# Reading a Nanobody Interface on CutA, Mutation by Mutation

A tryptophan stands on a β-strand of this site, broad, flat and mostly nonpolar. Near it runs a loop in which a histidine, a proline, a tyrosine, an aspartate and a cysteine follow one another, and acidic side chains are scattered around both. A binder here must satisfy greasy surface and negative charge together.

The target is the divalent-cation tolerance protein CutA from Alteromonadales.

Target sequence: MDTACYLVLTTFPDQDSAQDFAQQVVEKKLAACVNILPQLRSVYRWQDKIESSQEVQLQIKTNLRCINPLQCFLRKEHPYDCPEYIALPIEQGASDYLKWLNDSLQ

The tryptophan is W46, and the loop residues are H78, P79, Y80, D81 and C82. The binder is a nanobody, numbered sequentially along its chain, that reaches the site with its three CDR loops.

Starting nanobody: QVQLQESGGGLVQAGGSLRLSCAASGTISKKNLMGWYRQAPGKEREFVATIYYNGIAKYADSVKGRFTISRDNAKNTVYLQMNSLKPEDTAVYYCAVVVYRGPGAAHYEEYWGQGTQVTVSS

Predicted structure:
Amino acid sequence: MDTACYLVLTTFPDQDSAQDFAQQVVEKKLAACVNILPQLRSVYRWQDKIESSQEVQLQIKTNLRCINPLQCFLRKEHPYDCPEYIALPIEQGASDYLKWLNDSLQ
Amino acid sequence: QVQLQESGGGLVQAGGSLRLSCAASGTISKKNLMGWYRQAPGKEREFVATIYYNGIAKYADSVKGRFTISRDNAKNTVYLQMNSLKPEDTAVYYCAVVVYRGPGAAHYEEYWGQGTQVTVSS
């Protein structure tokens, strides 16, 4: 029985910190793959002001077994006090890809 | 309030070494980024090196292989070991600390030291 797969979204302030985090989670088998998308423009309300900043987005492919360990590691290593961590279930995908994804994880 | 105190600057011959220190006092988040910037006479301030609280470091291309940034989290102190110094390294070196308080990069706290002079003679 295959473990349910998840797409996790988070953002980092720069490419170097994002790259380092991505490498670590793949090495620790907390993620099978991390896509790093540069030049993200974030617009949000913080303390009654609308803020705008350039960030880097990580799209992390993982599974249900790794969701909590990955979040714990992110909370420890992420430079923000309040980092984004949003996990979305992958409802459908190519079976050979999802098998590889699960085989790549702890 | 966070205050930054740089030390270790001075006059040195080309090829020599110096070690800069910057101690942060006051209340700061553990998850911070410390770094060094420099400004030569008549030029704009430029990035030299930064180091995250977990040890991830980044360097300007002009100093890679010659400069090493490190930190002691127990003392809230960042160091810059400068080897193989060149006359073009002559500048005022500034310590900086950055903290990201909110959920994104736009809302951070930024603190600067007063600078320490580094002069490299031929």
């Amino acid at each position: 029985m295959d473990t349910a797969c998840y797409l996790v979204l988070t953002t980092f302030p720069d490419q170097d910190s994002a790259q380092d985090f991505a490498q670590q989670v793949v090495e620790k088998k907390l993620a099978a793959c991390v896509n790093i998308l540069p030049q993200l423009r974030s617009v949000y309300r913080w303390q009654d002001k609308i803020e705008s900043s350039q960030e880097v987005q990580l799209q992390i492919k993982t599974n249900l077994r790794c969701i909590n360990p990955l979040q714990c590691f992110l909370r420890k290593e992420h430079p923000y006090d309040c980092p984004e961590y949003i996990a979305l279930p992958i409802e459908q995908g190519a079976s050979d890809y999802l098998k590889w994804l699960n085989d790549s994880l702890q | 309030q966070v205050q930054l105190q740089e030390s270790g600057g001075g006059l040195v011959q080309a090829g020599g070494s110096l070690r800069l220190s910057c101690a942060a006092s006051g209340t700061i988040s553990k998850k911070n980024l410390m770094g060094w910037y420099r400004q030569a006479p008549g030029k704009e301030r430029e990035f030299v090196a930064t180091i995250y609280y977990n040890g991830i470091a980044k360097y300007a291309d002009s100093v890679k292989g010659r400069f090493t940034i490190s930190r002691d989290n127990a003392k809230n102190t960042v160091y810059l070991q400068m080897n193989s110094l060149k006359p073009e390294d002559t500048a005022v070196y500034y310590c900086a600390v950055v903290v990201y308080r909110g959920p994104g990069a736009a809302h951070y706290e930024e603190y600067w030291g007063q600078g320490t002079q580094v002069t490299v003679s031929s």

All structures and binding outcomes below were computed by a predictive model; none was measured. Each candidate is compared with the reference, the best design so far, and replaces it only if it is predicted to bind better.

## A57T

Problem: A57 lies in CDR2 of the starting nanobody. Threonine adds a hydroxyl and some bulk. Does this mutation matter?

Solution: It makes about no difference by the score, and the reference stays as it was. Neither A57 nor T57 holds a steady contact with the target, which probably explains the result. Elsewhere, the binder's H107 loses a hydrogen bond to the target's Q47, at no visible cost.

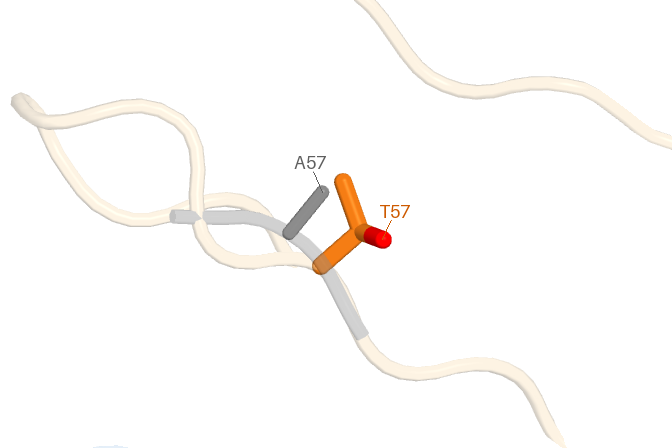
The A57T mutation, with the old side chain in gray and the new one in orange; no target residue is close enough to be drawn in blue. In every panel, a dashed line is a polar contact in that particular model; the description keeps to bonds found in a majority of the models.

## A105T

Problem: A105 sits in CDR3. Threonine is larger, branched and polar. Can the loop take it?

Solution: The candidate is inferior by the score, and A105 is kept. In the reference, A105 packs against the target's P13, while its backbone hydrogen-bonds to E55 and Y80. The model gives T105 no trustworthy placement, so its new contacts cannot be read. The likeliest reason is that the extra bulk fits poorly where alanine sits close.

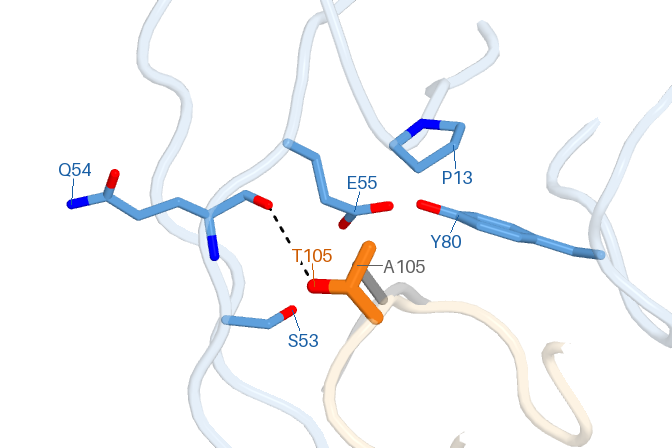
The A105T mutation near P13, S53, Q54, E55 and Y80 of the target.

## G102S and G104S

Problem: Two CDR3 glycines become serines together. Each gains a small polar side chain and loses some backbone freedom. Is the pair an improvement?

Solution: The pair is predicted to bind worse and is not carried forward. Both glycines only graze the target: G102 near W46, Y80, D81 and C82, and G104 near Y44, E55 and Y80. Neither serine is placed reliably. Added atoms may crowd a close-fitting loop, but this candidate cannot say which serine does the harm.

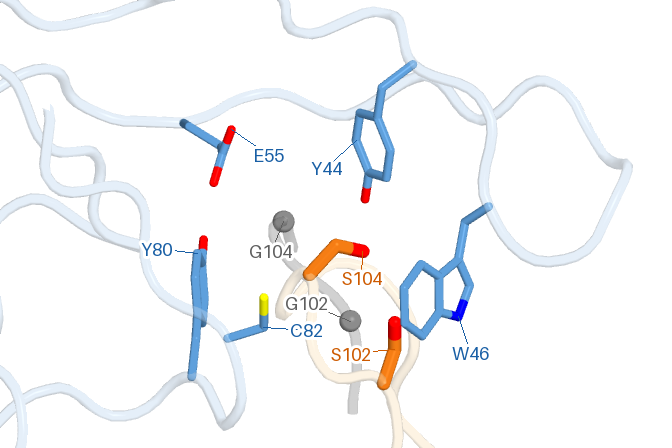
The G102S and G104S mutations laid onto the earlier design's pose, near Y44, W46, E55, Y80 and C82 of the target.

## Y100N

Problem: Y100 is a large aromatic residue in CDR3. Asparagine is smaller and polar, with no ring. What follows from the exchange?

Solution: By the score this candidate is inferior, so Y100 remains. The tyrosine packs on the target's P13 and Y80, and its backbone pairs with that of D81. N100 has no dependable modelled position. The loss of a broad aromatic surface beside a proline and a tyrosine is the probable cause.

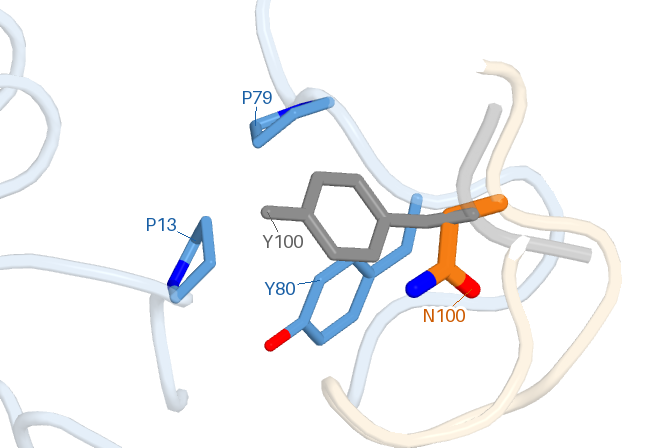
The Y100N mutation near P13, P79 and Y80 of the target.

## G104N

Problem: Here G104 changes alone, to asparagine, which is polar, uncharged and bulkier than serine. How does it fare?

Solution: It is predicted to bind worse, and the glycine stays. G104 makes only light contact with Y44, E55 and Y80, yet replacing it is costly. N104 is not confidently placed, so the contacts do not show why. Limited room for a side chain is a reasonable inference.

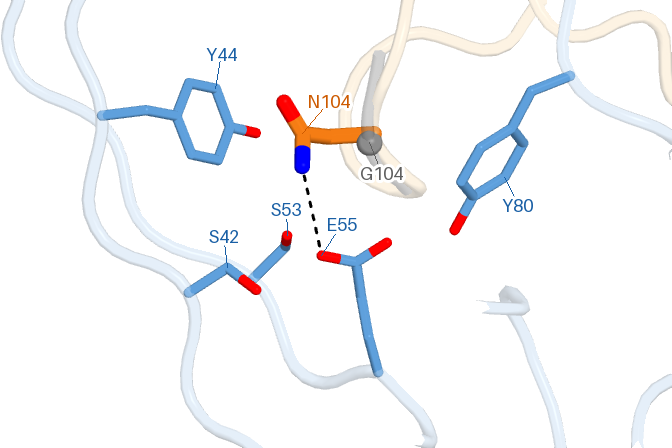
The G104N mutation near S42, Y44, S53, E55 and Y80 of the target.

## A106T

Problem: A106 is the next small CDR3 residue to change, again to threonine. Is there space for it?

Solution: The candidate proves inferior by the score, leaving the reference unchanged. A106 packs on the target's S53 and uses its backbone to hydrogen-bond with Y44 and S53. The threonine's pose is too uncertain to interpret. Its greater size may disturb that close backbone approach.

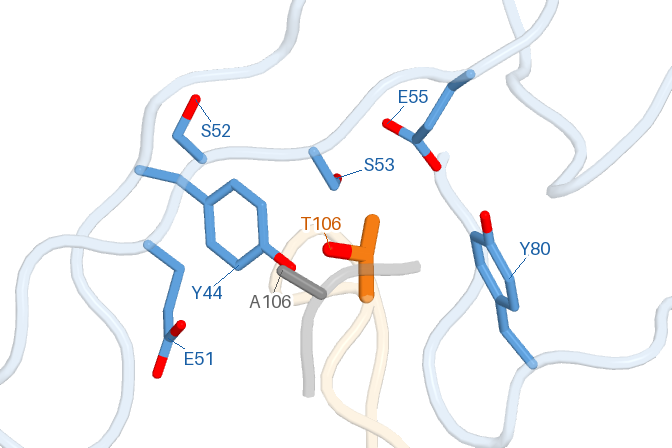
The A106T mutation laid onto the earlier design's pose, near Y44, E51, S52, S53, E55 and Y80 of the target.

## I56V

Problem: I56, in CDR2, loses one carbon on becoming valine. Both side chains are nonpolar and branched. Does so small a trim register?

Solution: It does: this candidate is predicted to bind better and becomes the new reference. I56 packs on the target's D20, whereas V56 packs on both D16 and D20. The wider contact may account for the gain. It comes even though the binder's Y53 gives up a hydrogen bond to the backbone of H78.

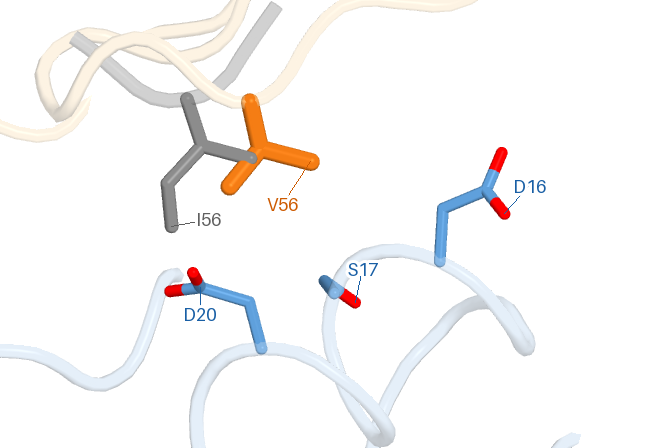
The I56V mutation near D16, S17 and D20 of the target.

## Y100S

Problem: With V56 in place, Y100 is changed again, now to serine, which is smaller still than asparagine. What is the effect?

Solution: The candidate is far inferior by the score, and the tyrosine is retained. In this reference Y100 packs on P13, P79 and Y80, and its backbone pairs with D81. S100 cannot be placed with confidence. As with asparagine, the likely loss is the aromatic surface, which a tiny polar side chain cannot replace.

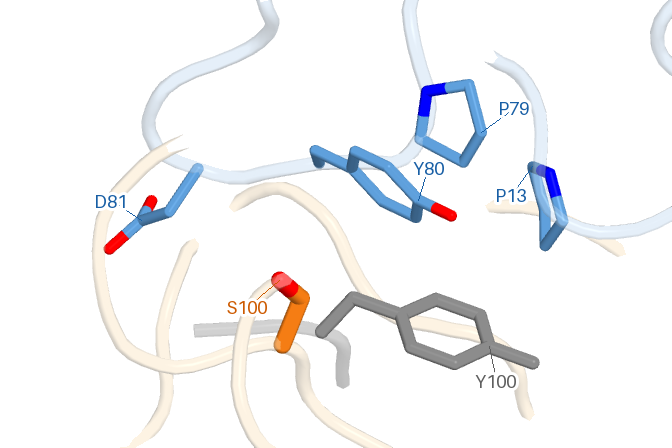
The Y100S mutation near P13, P79, Y80 and D81 of the target.

## A106G and H107S

Problem: Two neighbours in CDR3 shrink together: alanine loses its side chain, and histidine gives way to a small hydroxyl-bearing residue. Is this pair superior?

Solution: Yes, it is superior by the score, and both mutations enter the reference. A106 had packed on E51 and hydrogen-bonded through its backbone to Y44; the backbone of G106 bonds to both Y44 and S53. H107 had bonded to W46 and packed on it. S107 keeps the packing but hydrogen-bonds to Y44 instead, through both backbone and side chain. Smaller residues may allow this closer polar fit, though the credit cannot be divided between them.

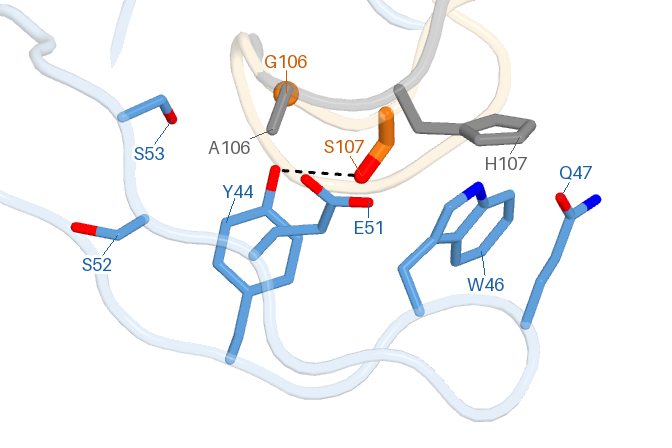
The A106G and H107S mutations near Y44, W46, Q47, E51, S52 and S53 of the target.

## P103G

Problem: P103 is a rigid, nonpolar residue in CDR3. Glycine is flexible and has no side chain. Can the loop do without the proline?

Solution: Not according to the model, which predicts worse binding; P103 stays. The proline packs on the target's Y44 and W46, while G103 merely brushes W46 and C82. The binder's Y100 loses its backbone bond with D81, and A105 loses its packing on P13 and its bond to E55. New contacts from Y53 and G104 do not compensate. Lost nonpolar surface is the simplest explanation.

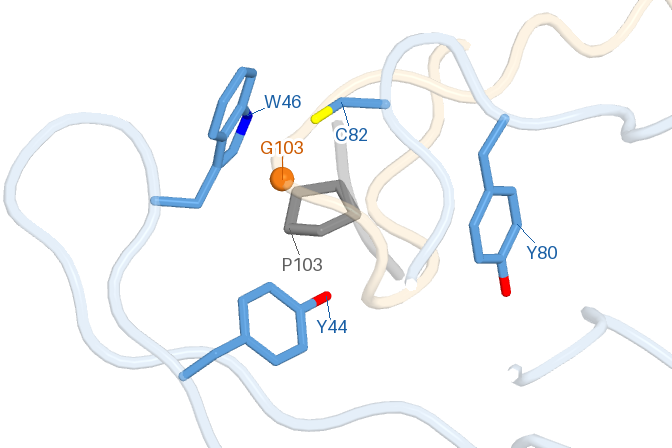
The P103G mutation near Y44, W46, Y80 and C82 of the target.

## N54Y and R101W

Problem: Two polar residues become large aromatics: N54 in CDR2 and R101 in CDR3. The second change also removes a positive charge. How does the pair score?

Solution: It is predicted to bind far worse, and neither mutation is kept. R101 forms a salt bridge with the target's D81, but W101 only grazes D81 and W46. Y54 does gain packing on E77, and the binder's K58 now packs on D16. Against that, Y52 loses packing on D14 and P79, and V56 loses D16. The broken charge pair is a plausible cause, but the two mutations were not separated.

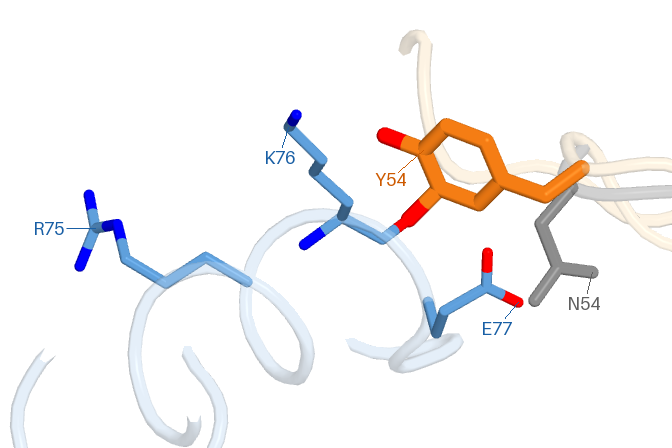
The N54Y mutation, with the old binder laid onto the new pose, near R75, K76 and E77 of the target.

## Y53F

Problem: Y53 in CDR2 loses only its hydroxyl on becoming phenylalanine. The ring remains but is less polar. Is that a gain or a loss?

Solution: A gain: the candidate is superior by the score, and F53 joins the reference. Y53 held no steady contact in the preceding reference, while F53 packs on the target's E77, H78 and P79. A less polar ring probably suits the surface around P79 better.

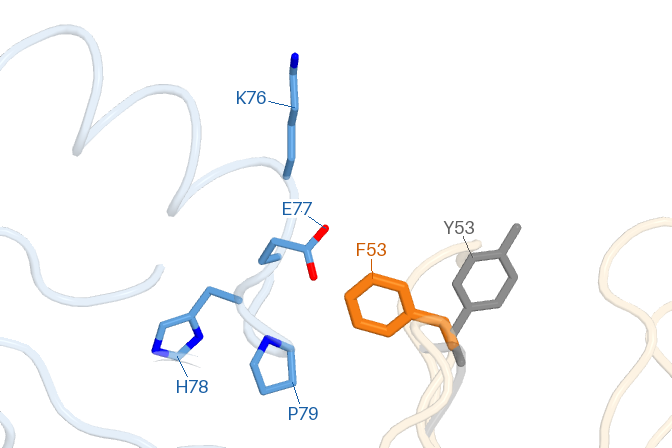
The Y53F mutation near K76, E77, H78 and P79 of the target.

## N54Y and P103L

Problem: N54Y returns, now joined by P103L, which swaps a rigid nonpolar residue for a larger, more flexible one. Does this combination help?

Solution: It is far inferior by the score, and the reference keeps N54 and P103. N54 hydrogen-bonds to the target's E77; Y54 packs on E77 instead. L103 retains the proline's packing on Y44 and W46 and adds C82. Meanwhile K31 loses its bond to the backbone of H78, Y52 its packing on D14, and F53 its packing on H78. Trading a polar partner for E77 may hurt, but the pair leaves the blame undivided.

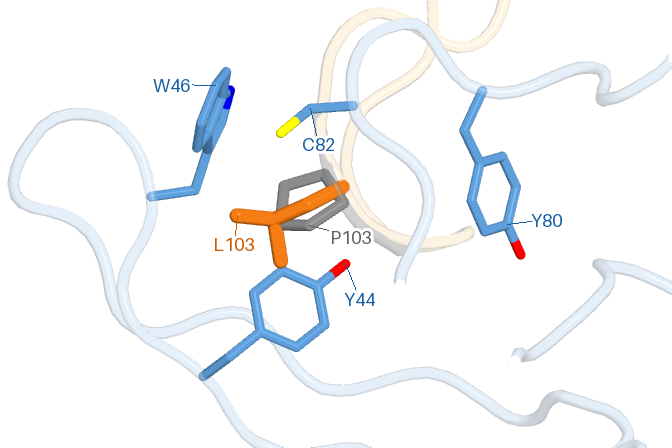
The P103L mutation near Y44, W46, Y80 and C82 of the target.

## V56L

Problem: V56 now becomes leucine, longer but equally nonpolar. Does more reach bring more binding?

Solution: The score is about level, so V56 remains. Valine packs on the target's D16 and D20; leucine keeps both and adds S17. Since the acidic contacts are the same, the small extra packing probably counts for little.

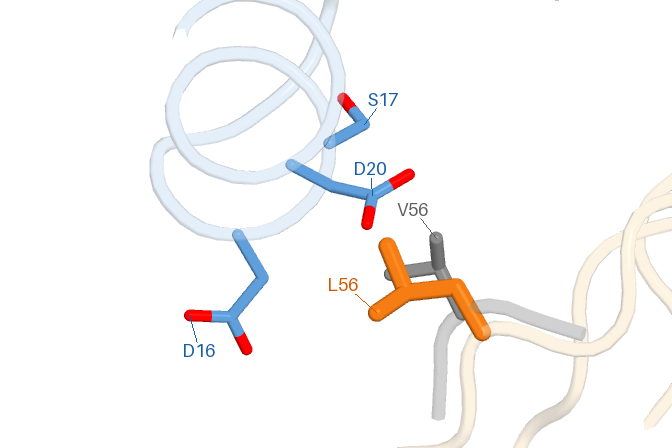
The V56L mutation near D16, S17 and D20 of the target.

## G104D

Problem: G104 is tried with aspartate, similar in size to asparagine but negatively charged. What does the charge do here?

Solution: The candidate is predicted to bind worse and is set aside. D104 packs on the target's Y44 but lies close to E55, which carries the same charge. The binder's P103 loses its packing on Y44, and S107 loses both hydrogen bonds to it. Repulsion probably contributes, but uncharged asparagine also fell short here, so bulk may matter too.

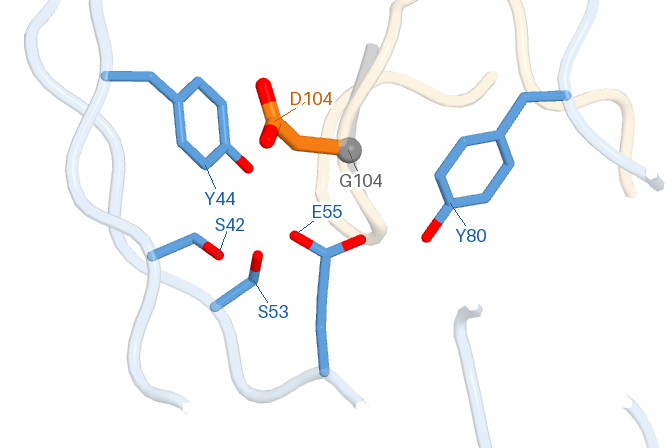
The G104D mutation near S42, Y44, S53, E55 and Y80 of the target.

## Y100W and G102A

Problem: Y100 exchanges one aromatic for a larger one, while G102 gains a methyl group. Is the pair an advance?

Solution: No; by the score it is inferior, and both original residues stay. W100 keeps everything listed for Y100: packing on P13, P79 and Y80, and the backbone bond with D81. A102 even gains packing on W46. The losses lie elsewhere, as V56 leaves D16, P103 leaves Y44 and A105 leaves P13. These shifts may explain the result, but not which mutation causes them.

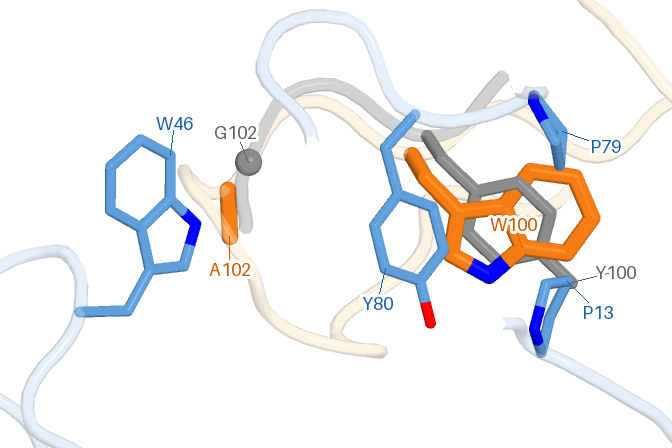
The Y100W and G102A mutations near P13, W46, P79 and Y80 of the target.

## G104D and S107R

Problem: G104D reappears beside S107R, so the loop gains one negative and one positive charge. Does the combination work?

Solution: It is predicted to bind worse, and the reference stands. D104 packs on the target's Y44, while P103 no longer does. S107 had hydrogen-bonded to Y44 and packed on W46; R107 keeps only the packing. The lost polar contacts with Y44 are a likely factor, although S107R was never tested alone.

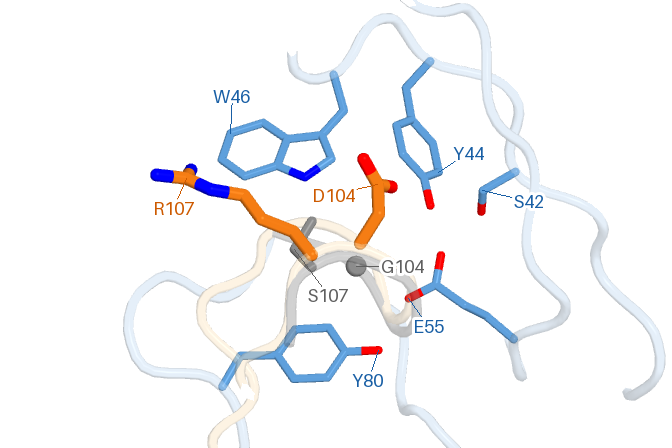
The G104D and S107R mutations near S42, Y44, W46, E55 and Y80 of the target.

## F53W and K58S

Problem: Two CDR2 residues change: F53 takes a larger aromatic ring, and K58 swaps its long, positively charged side chain for a short hydroxyl. What is the verdict?

Solution: The candidate is superior by the score and becomes the reference. W53 packs on the target's E77 and P79, giving up H78. K58 had only skimmed D16, whereas S58 hydrogen-bonds to it. K31 loses a bond to the backbone of Y80. The new polar contact with D16 may help, but the two mutations are not separable.

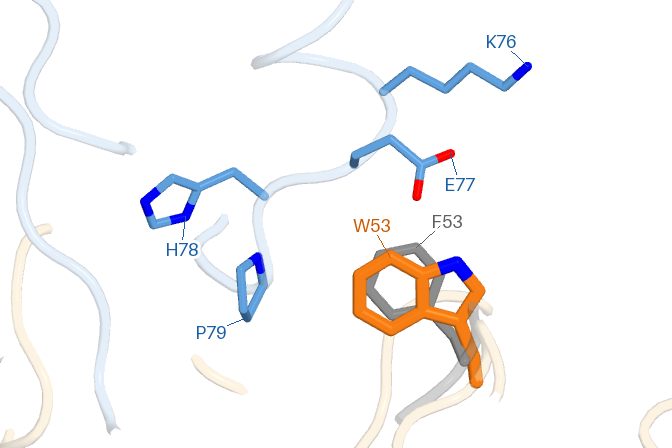
The F53W mutation near K76, E77, H78 and P79 of the target.

## The final design

The last reference is the best design overall, and it is predicted to bind far better than the starting nanobody. It carries Y53W, I56V, K58S, A106G and H107S.

Final nanobody: QVQLQESGGGLVQAGGSLRLSCAASGTISKKNLMGWYRQAPGKEREFVATIYWNGVASYADSVKGRFTISRDNAKNTVYLQMNSLKPEDTAVYYCAVVVYRGPGAGSYEEYWGQGTQVTVSS

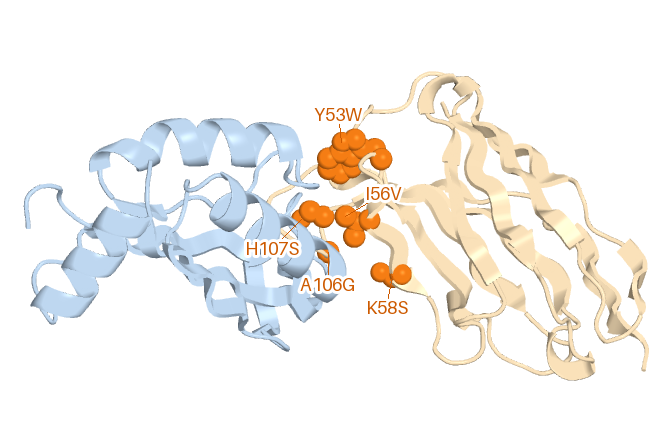
The whole final complex, with the target in pale blue, the binder in pale orange and the side chains that differ from the start shown as orange spheres.

## What this target wants from a binder

The predictions favor a CDR3 that combines a few anchoring side chains with very small neighbours. Position 100 wants a large aromatic against P13, P79 and Y80: asparagine and serine both fall short, and tryptophan, tried only alongside G102A, shows no advantage. Proline suits position 103, facing Y44 and W46; glycine is worse, and leucine was tested only in a poor pair. R101 pairs with D81 and is best kept, though its loss was never isolated.

Space is scarce between these anchors. Keep glycine at 104, where asparagine and aspartate each do worse alone, and avoid adding negative charge near E55. Keep alanine at 105. Position 106 disfavors threonine, while glycine there arrived in a successful pair with S107, whose small polar side chain meets Y44.

In CDR2, position 53 favors a ring less polar than tyrosine's against E77 and P79. Phenylalanine shows this alone; tryptophan improved further only together with K58S. Position 56 wants a nonpolar side chain touching D16 and D20, with valine and leucine about equal. Serine at 58 can bond to D16, though its own share of the gain is unknown. N54 bonds to E77, and both pairs that replaced it with tyrosine did far worse, which is suggestive rather than conclusive. Position 57 appears indifferent to the one change tried. K31 and Y52 also touch the target but were never varied, so their importance remains untested.